Designing a minibinder for a GIY-YIG domain protein

The target is a GIY-YIG domain-containing protein from Bacillaceae, and the sequence shown may be just one domain of it. The site combines helices, strands and loops, with both hydrophobic and charged side chains. All structures and binding effects described here are computed predictions, not measurements.

Target sequence: MGLKTTRKNFTEWELKHLTRPLTFDEVWELGKEKYRWDTQDLIGIYEFHNLKTNRFYVGSSHHIFGRLKSHASSMKTGKHSYPEINEDFRKYGKDSFVFNILTYCSNSQLRKFEKSWLQTLSEKETLYNQTELNNWDTAKGRWIRKRW

Starting binder, 94 residues: DEKEDKIKFEEYKEYMEEIVEAIEESIKLKKDAKEIAEVIIEVFKKRKKKLKIDIETQFNILKLALGNVFYNPGDDESPLSVQILFAVKKIFKK

Predicted structure:
């Protein structure tokens, strides 16, 4: 048996930052190496969206805060791979974006949680990365592009 | 104030633990996502006045509780976790 789940005992710092949407500046600071080493990065599913356009990005990572800062960095330089993200950042600025952790999980759970969140949010919201959902559909439940 | 923040976050932990226990009990009883969402709503109603936090923070605490319940239970449970969250949101939609 041994299906005993280990409940995470969240620190006050984690409760402060995971119980509300994160701003661009918070994501930038949390993703710095110093903050990641202080708060152990999380494996799981995240989203960010623009408050003006209601367009959502859903992603997964073995290092959520590092990945969120990578997104913020690409937005700031205008070099995000999704042109609509660059457009929204230019037009509405960093304060129009909010970032959330959707779930944390183990490495083995990443694929199924990512698929579940992509499918669910695509039915309810407009996605910046709709192409990722299309890849899931054609891969019959597996990523065909890459795993990150 | 640090002291006020510490008390607030202890209340968040208590709320999260209550939600985790409610979900785990509901899963043992083989309840579906809608039934579990109704149980979660009752926990939320009991805590509403005491916590004095906005609905967005309540949903984020629920996400953490779902993470605790579904951490490493097997891949088959991820749809239930997402379904529970959105069933709760549906009940609160105006």

At the start, the binder's first helix lies against target Arg7, Phe10, Leu15 and Thr19, and its third helix reaches from target Pro21 to Tyr104. A loop then passes target Ser106 and Gln109, and the fourth helix rests on target Phe113, Trp117, Thr120 and Leu121. Each mutant is made from the best design so far and compared with it.

1. Q: Binder Val69 grazes target Thr5, and binder Asp76 forms a salt bridge with target Lys112. Is predicted binding weaker or stronger with valine 69 to tyrosine and aspartate 76 to glutamine? A: Much weaker. The mutant cannot be placed reliably on the target. A bulky ring may crowd the third helix, and neutral glutamine cannot keep the salt bridge, but the two effects cannot be separated.

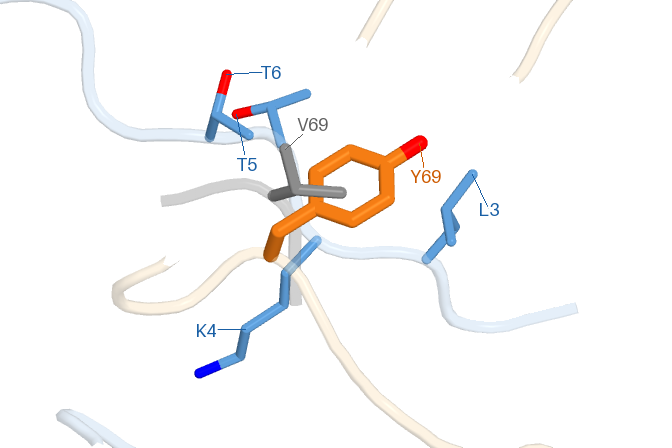
Valine 69 to tyrosine near target Lys4, Thr5 and Thr6, with the old side chain gray, the new one orange and target residues blue. The close-ups each come from a single predicted structure, whose polar contacts are dashed; a bond that most other predictions lack is treated as absent in the text.

2. Q: Binder Phe70, in the third helix, hydrogen bonds through its backbone to target Gln109. Is phenylalanine 70 to threonine deleterious, neutral or advantageous? A: It is predicted to be deleterious, and no dependable bound arrangement emerges. Threonine offers the same backbone groups, so the ring may matter for holding this part of the binder in shape.

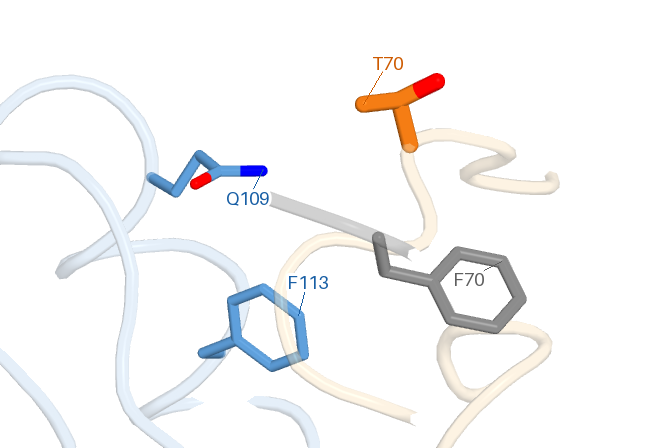
Phenylalanine 70 to threonine, overlaid on the earlier pose, with target Gln109 and Phe113.

3. Q: In the binder's loop, Tyr71 rests on target Tyr104, Cys105 and Ser106, and Asp75 lies against target Lys112. Does tyrosine 71 to phenylalanine plus aspartate 75 to phenylalanine improve on the best design so far? A: No, predicted binding takes a step backward. Binder Phe71 keeps the same neighbours, while Phe75 only brushes target Gln109. Removing a negative charge beside a lysine is a plausible cause, though this pair alone cannot establish it.

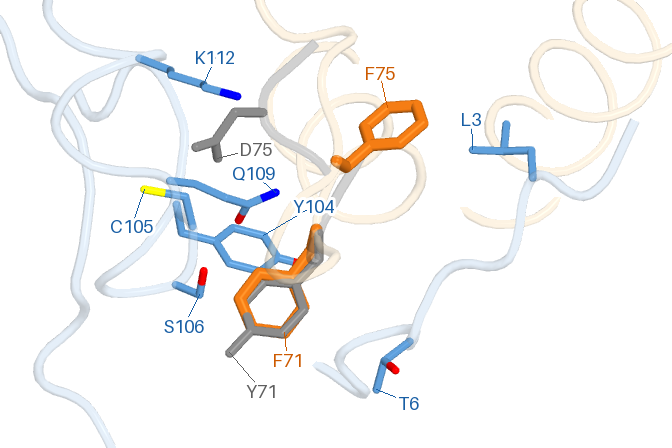
Tyrosine 71 and aspartate 75, each changed to phenylalanine, with target Tyr104, Ser106, Gln109 and Lys112.

4. Q: Binder Asn68, in the third helix, touches target Arg7 and hydrogen bonds to target Tyr104 and the backbone of target Lys8. What is the expected outcome of asparagine 68 to proline? A: Probably diminished binding. The binder shifts, setting the proline against target Thr6, Tyr104 and Cys105. Packing on target Phe113 increases, but binder Tyr71 leaves target Cys105 and Ser106. Proline cannot donate hydrogen bonds and tends to distort helices, which likely explains the loss.

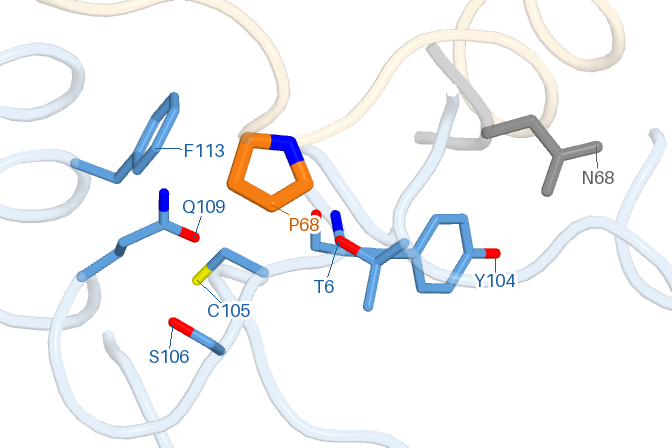
Asparagine 68 to proline, with the old binder overlaid on the new pose, near target Thr6, Tyr104 and Cys105.

5. Q: Binder Tyr71 still lies along target Tyr104 to Ser106, and binder Asp75 against target Lys112. Suppose tyrosine 71 to serine and aspartate 75 to serine are introduced: what happens to binding? A: It is predicted to weaken. The binder's placement becomes uncertain. Serine is probably too small to replace the ring's packing, although either mutation could contribute.

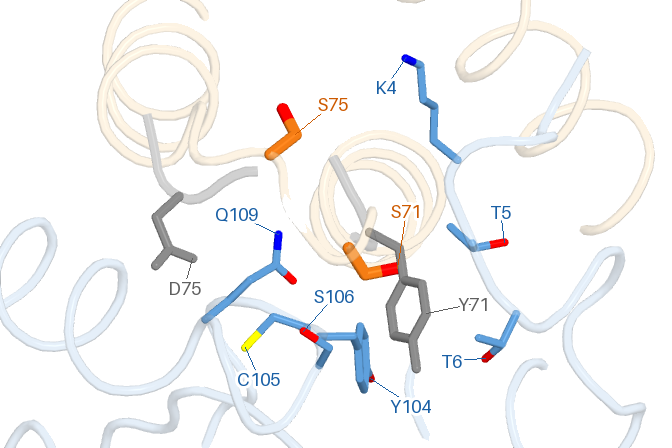
Tyrosine 71 and aspartate 75, each changed to serine, with target Tyr104, Cys105, Ser106 and Gln109.

6. Q: Binder Glu21, in the first helix, has no consistent contact with the target. Is complex formation favoured or disfavoured by glutamate 21 to aspartate? A: Neither, according to the prediction. The shorter acid forms a salt bridge with target Arg7, but that arginine already has a partner in binder Glu24, so another may add little. The mutation is not kept.

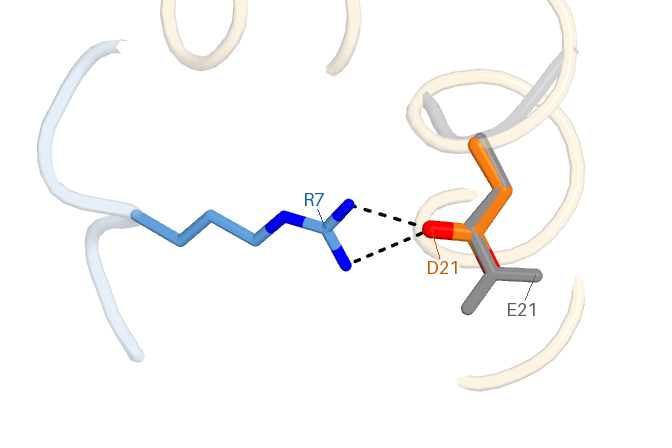
Glutamate 21 to aspartate beside target Arg7.

7. Q: Binder Glu56, in the third helix, touches target Pro21, and binder Ser78, in the fourth, touches target Phe113. Is binding weaker or stronger with glutamate 56 to valine and serine 78 to glutamate? A: Weaker in the prediction, with no trustworthy pose. A larger, charged side chain may fit poorly against the aromatic ring, and valine is less suited to a helix. Either could be responsible.

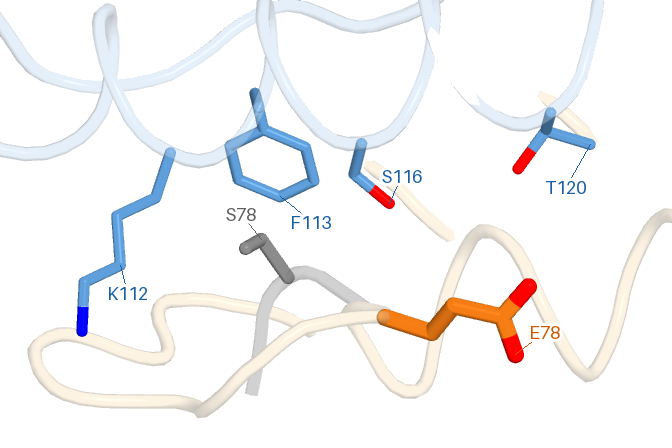
Serine 78 to glutamate, overlaid on the earlier pose, with target Lys112, Phe113 and Ser116.

8. Q: The backbone of binder Asn72, in the loop, hydrogen bonds to target Gln109. Is asparagine 72 to aspartate deleterious, neutral or advantageous? A: Deleterious to modelled binding. The aspartate only skims target Met1, Gln109 and Lys112, and binder Phe70 also loses its backbone bond to target Gln109. In this setting, the loop seems to give up its polar attachments without finding replacements.

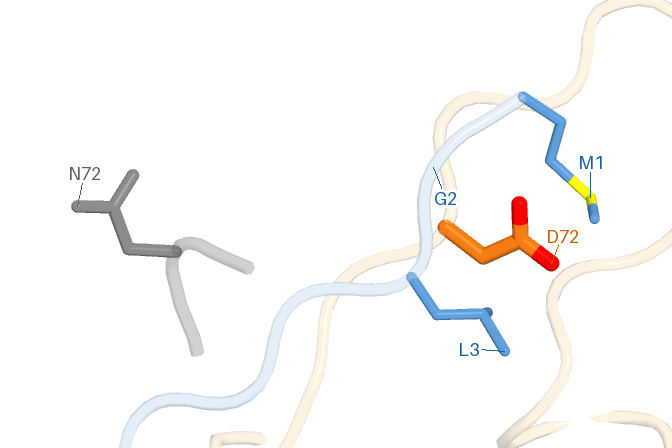
Asparagine 72 to aspartate, with the old binder overlaid on the new pose, near target Met1, Gly2 and Leu3.

9. Q: In the binder's first helix, Lys6 lightly contacts target Glu12, and Glu24 forms a salt bridge with target Arg7. Is lysine 6 to arginine plus glutamate 24 to glutamine an improvement? A: No, it is a predicted step backward, and the binding geometry is unclear. Arginine preserves a charge whereas glutamine removes one, so the salt bridge is the likelier loss, though neither mutation is tested alone.

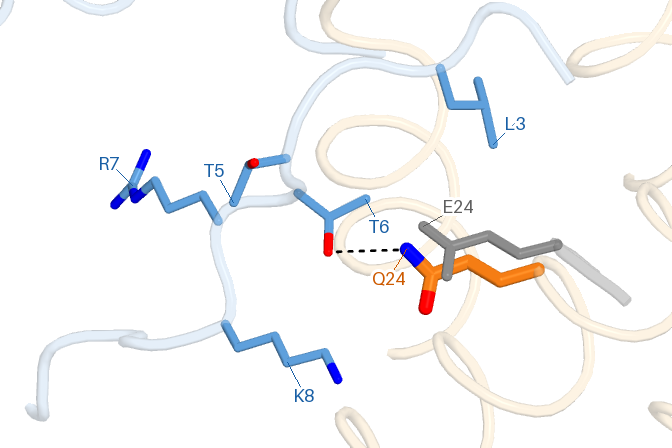
Glutamate 24 to glutamine near target Thr6, Arg7 and Lys8.

10. Q: Binder Asn72 bonds through its backbone to target Gln109, and binder Pro79, in the fourth helix, just reaches target Ser116. What is the expected outcome of asparagine 72 to aspartate with proline 79 to glutamine? A: Probably much improved binding, and both mutations are carried forward. Binder Asp72 hydrogen bonds to target Gln109, and binder Gln79 to target Ser116. Binder Asn68 gains a hydrogen bond to target Arg7, while binder Tyr71 meets target Lys8 and pairs backbone to backbone with target Ser106. Binder Met16 loses target Phe10, and binder Phe70 loses its bond to target Gln109. Since the aspartate alone fares worse, the glutamine makes the difference here, perhaps by adding a polar anchor and freeing the backbone so the loop can settle. Whether it helps without the aspartate is unknown.

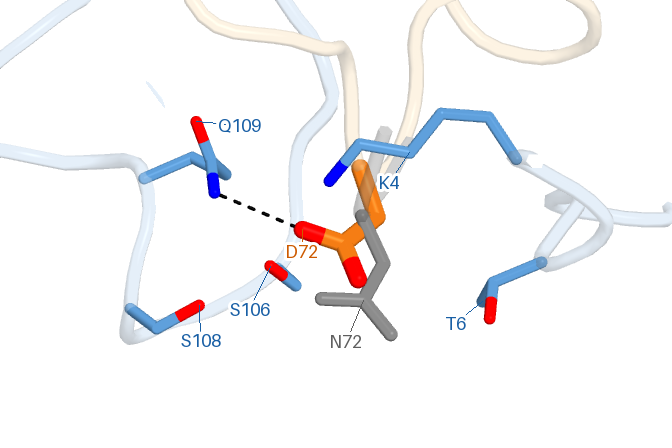
Asparagine 72 to aspartate with target Thr6, Ser106, Ser108 and Gln109.

11. Q: Binder Tyr71 now touches target Arg7, Lys8 and Tyr104 and hydrogen bonds to the backbones of target Cys105 and Ser106, while binder Asp75 grazes target Lys112. Suppose tyrosine 71 to methionine and aspartate 75 to phenylalanine are introduced: what happens? A: Binding is expected to weaken. The methionine retains only target Tyr104 and Cys105, and the phenylalanine meets target Leu3. The first helix gains packing, but binder Thr57, Asn68 and Asp72 lose hydrogen bonds. A flexible chain may brace the loop less well than a ring, though the phenylalanine may share the blame.

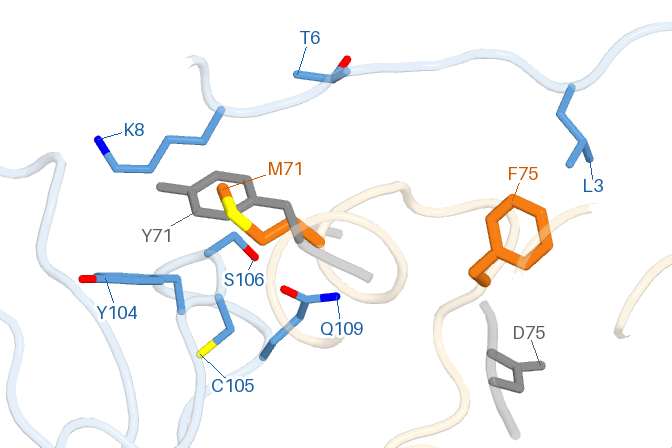
Tyrosine 71 to methionine and aspartate 75 to phenylalanine, with target Leu3, Lys8, Tyr104 and Cys105.

12. Q: Binder Lys63, in the third helix, has glancing contact with target Asn100, Ile101, Leu102 and Tyr104. Is complex formation favoured or disfavoured by lysine 63 to tyrosine? A: Favoured in the prediction, making this the best design so far. The tyrosine packs against target Leu102, where a ring probably suits the hydrophobic surface better than a mobile, charged chain. Hydrogen bonds appear from binder Asn60 to target Asn100 and from binder Ser78 to target Ser116. Target Thr19 gains contact with binder Leu64 but loses a bond to binder Thr57.

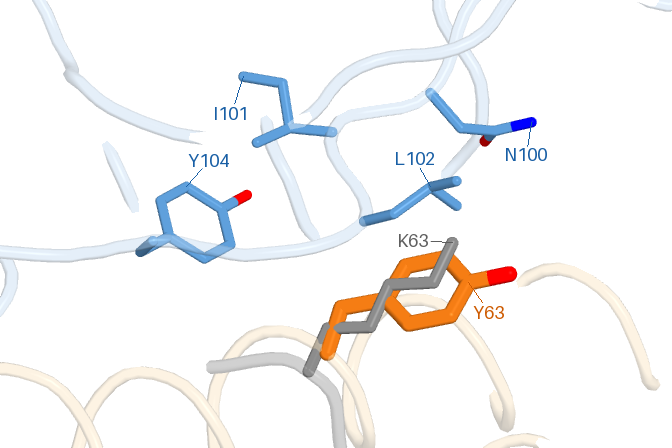
Lysine 63 to tyrosine with target Asn100, Ile101, Leu102 and Tyr104.

13. Q: Binder Tyr71 sits among target Arg7, Lys8, Tyr104, Cys105 and Ser106, with a backbone bond to the last. Is binding weaker or stronger with tyrosine 71 to phenylalanine? A: Neither; predicted binding is about the same, and tyrosine stays. Phenylalanine keeps all these contacts, suggesting that the ring and backbone do the work and the hydroxyl is dispensable.

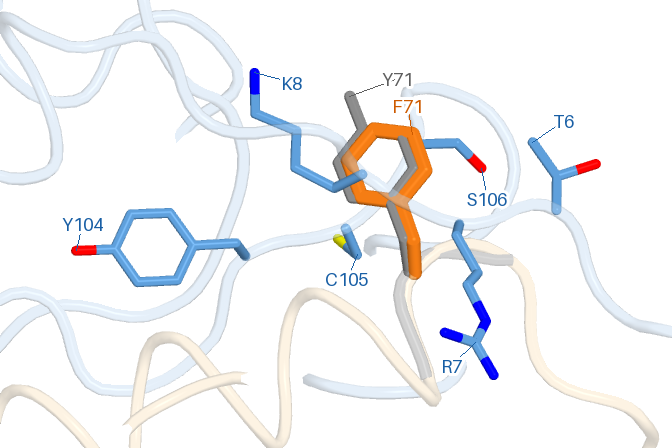
Tyrosine 71 to phenylalanine with target Arg7, Lys8, Tyr104 and Ser106.

14. Q: Binder Asp75 now has no lasting contact with the target. Is aspartate 75 to phenylalanine deleterious, neutral or advantageous? A: Deleterious to computed binding. The new residue's backbone bonds to target Gln109, and packing appears at target Phe10 and Asn100. However, binder Tyr71 loses target Lys8 and its backbone bond to target Ser106, and binder Leu64 leaves target Thr19. A bulky hydrophobic group may rearrange the loop, which could also help explain mutants 3 and 11.

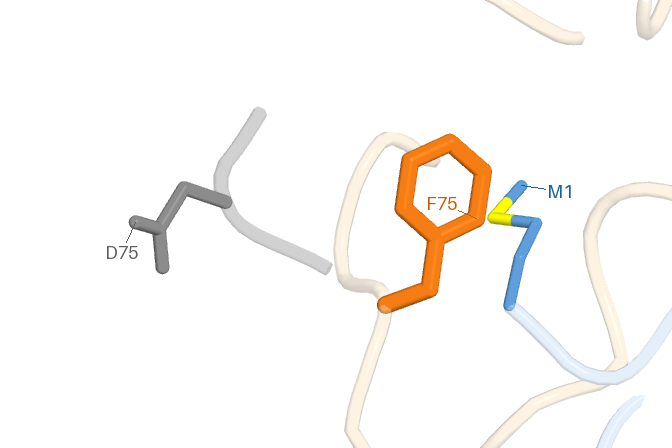
Aspartate 75 to phenylalanine, with the old binder overlaid on the new pose, near target Met1.

15. Q: Binder Lys6 makes no persistent contact in the best design so far. Is lysine 6 to aspartate an improvement? A: No, predicted binding is on par, so lysine stays. The aspartate only brushes target Lys16, and the position is probably too peripheral for a charge reversal to matter.

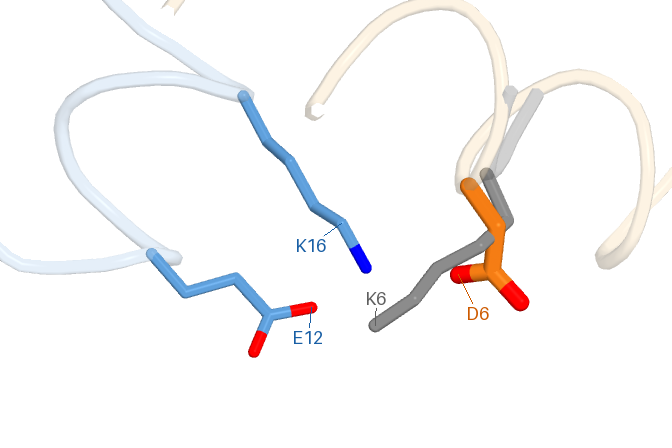
Lysine 6 to aspartate with target Glu12 and Lys16.

16. Q: Binder Tyr12, in the first helix, leans on target Thr19. What is the expected outcome of tyrosine 12 to lysine? A: Probably unchanged binding, and the mutation is not kept. Lysine touches the same threonine, its hydrocarbon stem perhaps standing in for the ring.

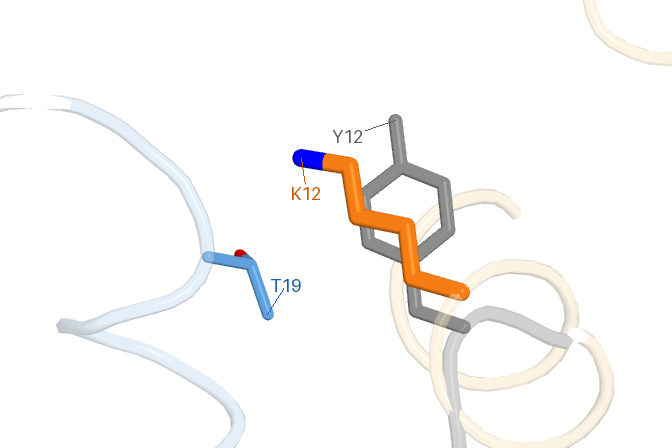
Tyrosine 12 to lysine beside target Thr19.

17. Q: Binder Glu56 rests against target Pro21. Suppose glutamate 56 to leucine is introduced: what happens to binding? A: Little change is predicted, and glutamate stays. Leucine makes the same contact, so the charge seems unnecessary. That points to Glu78 as the binder's problem in mutant 7, although valine need not behave like leucine.

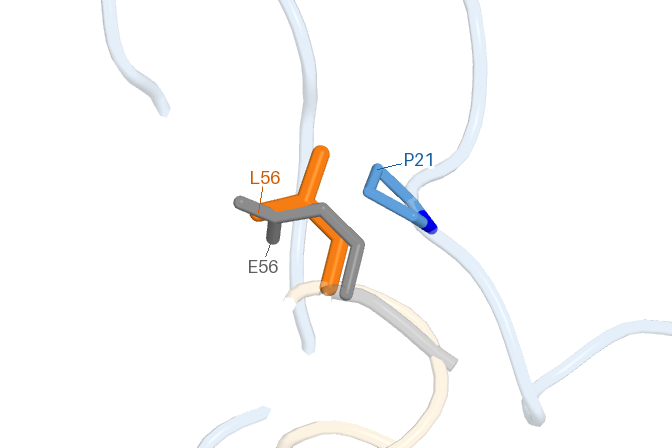
Glutamate 56 to leucine beside target Pro21.

The best design overall is mutant 12, which carries lysine 63 to tyrosine, asparagine 72 to aspartate and proline 79 to glutamine. It is predicted to bind far better than the starting design, and its interface is modelled with confidence.

Final sequence: DEKEDKIKFEEYKEYMEEIVEAIEESIKLKKDAKEIAEVIIEVFKKRKKKLKIDIETQFNILYLALGNVFYDPGDDESQLSVQILFAVKKIFKK

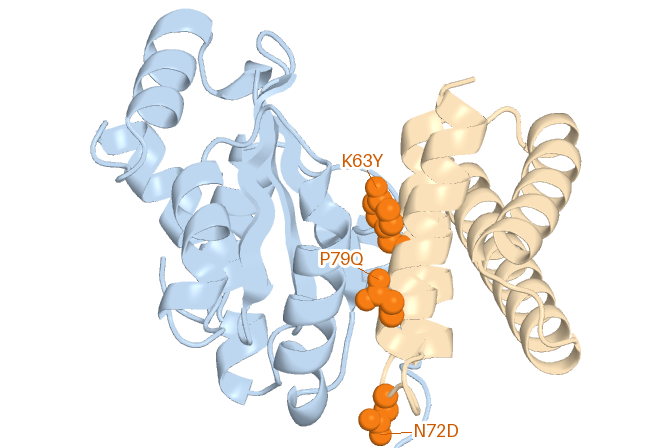
The final complex, with the target pale blue, the binder pale orange and the side chains that differ from the start as orange spheres.

So what does this target want? The predictions favour hydrophobic packing along an extended site, held in register by hydrogen bonds. Binder Leu64 covers target Phe10 and Leu18, while binder Val82, Leu85 and Phe86 gather around target Trp117, though none of these is tested by mutation. Aromatic rings suit binder position 63, against target Leu102, and position 71, where tyrosine and phenylalanine do about equally well.

The favoured polar anchors are binder Asn68 at the backbone of target Lys8, and binder Asp72 and Gln79 together, reaching target Gln109 and Ser116. Less certainly, the predictions favour keeping binder Glu24 opposite target Arg7 and the small binder Ser78 beside target Phe113. Binder positions 6, 12, 21 and 56 tolerate the single mutations tried, without clear gain.

In the binder, the predictions argue against proline at 68, threonine at 70, phenylalanine at 75, aspartate at 72 while proline remains at 79, and especially tyrosine at 69 combined with glutamine at 76. These cluster in and beside the loop, where even a side chain that scarcely meets the target may help position those that do.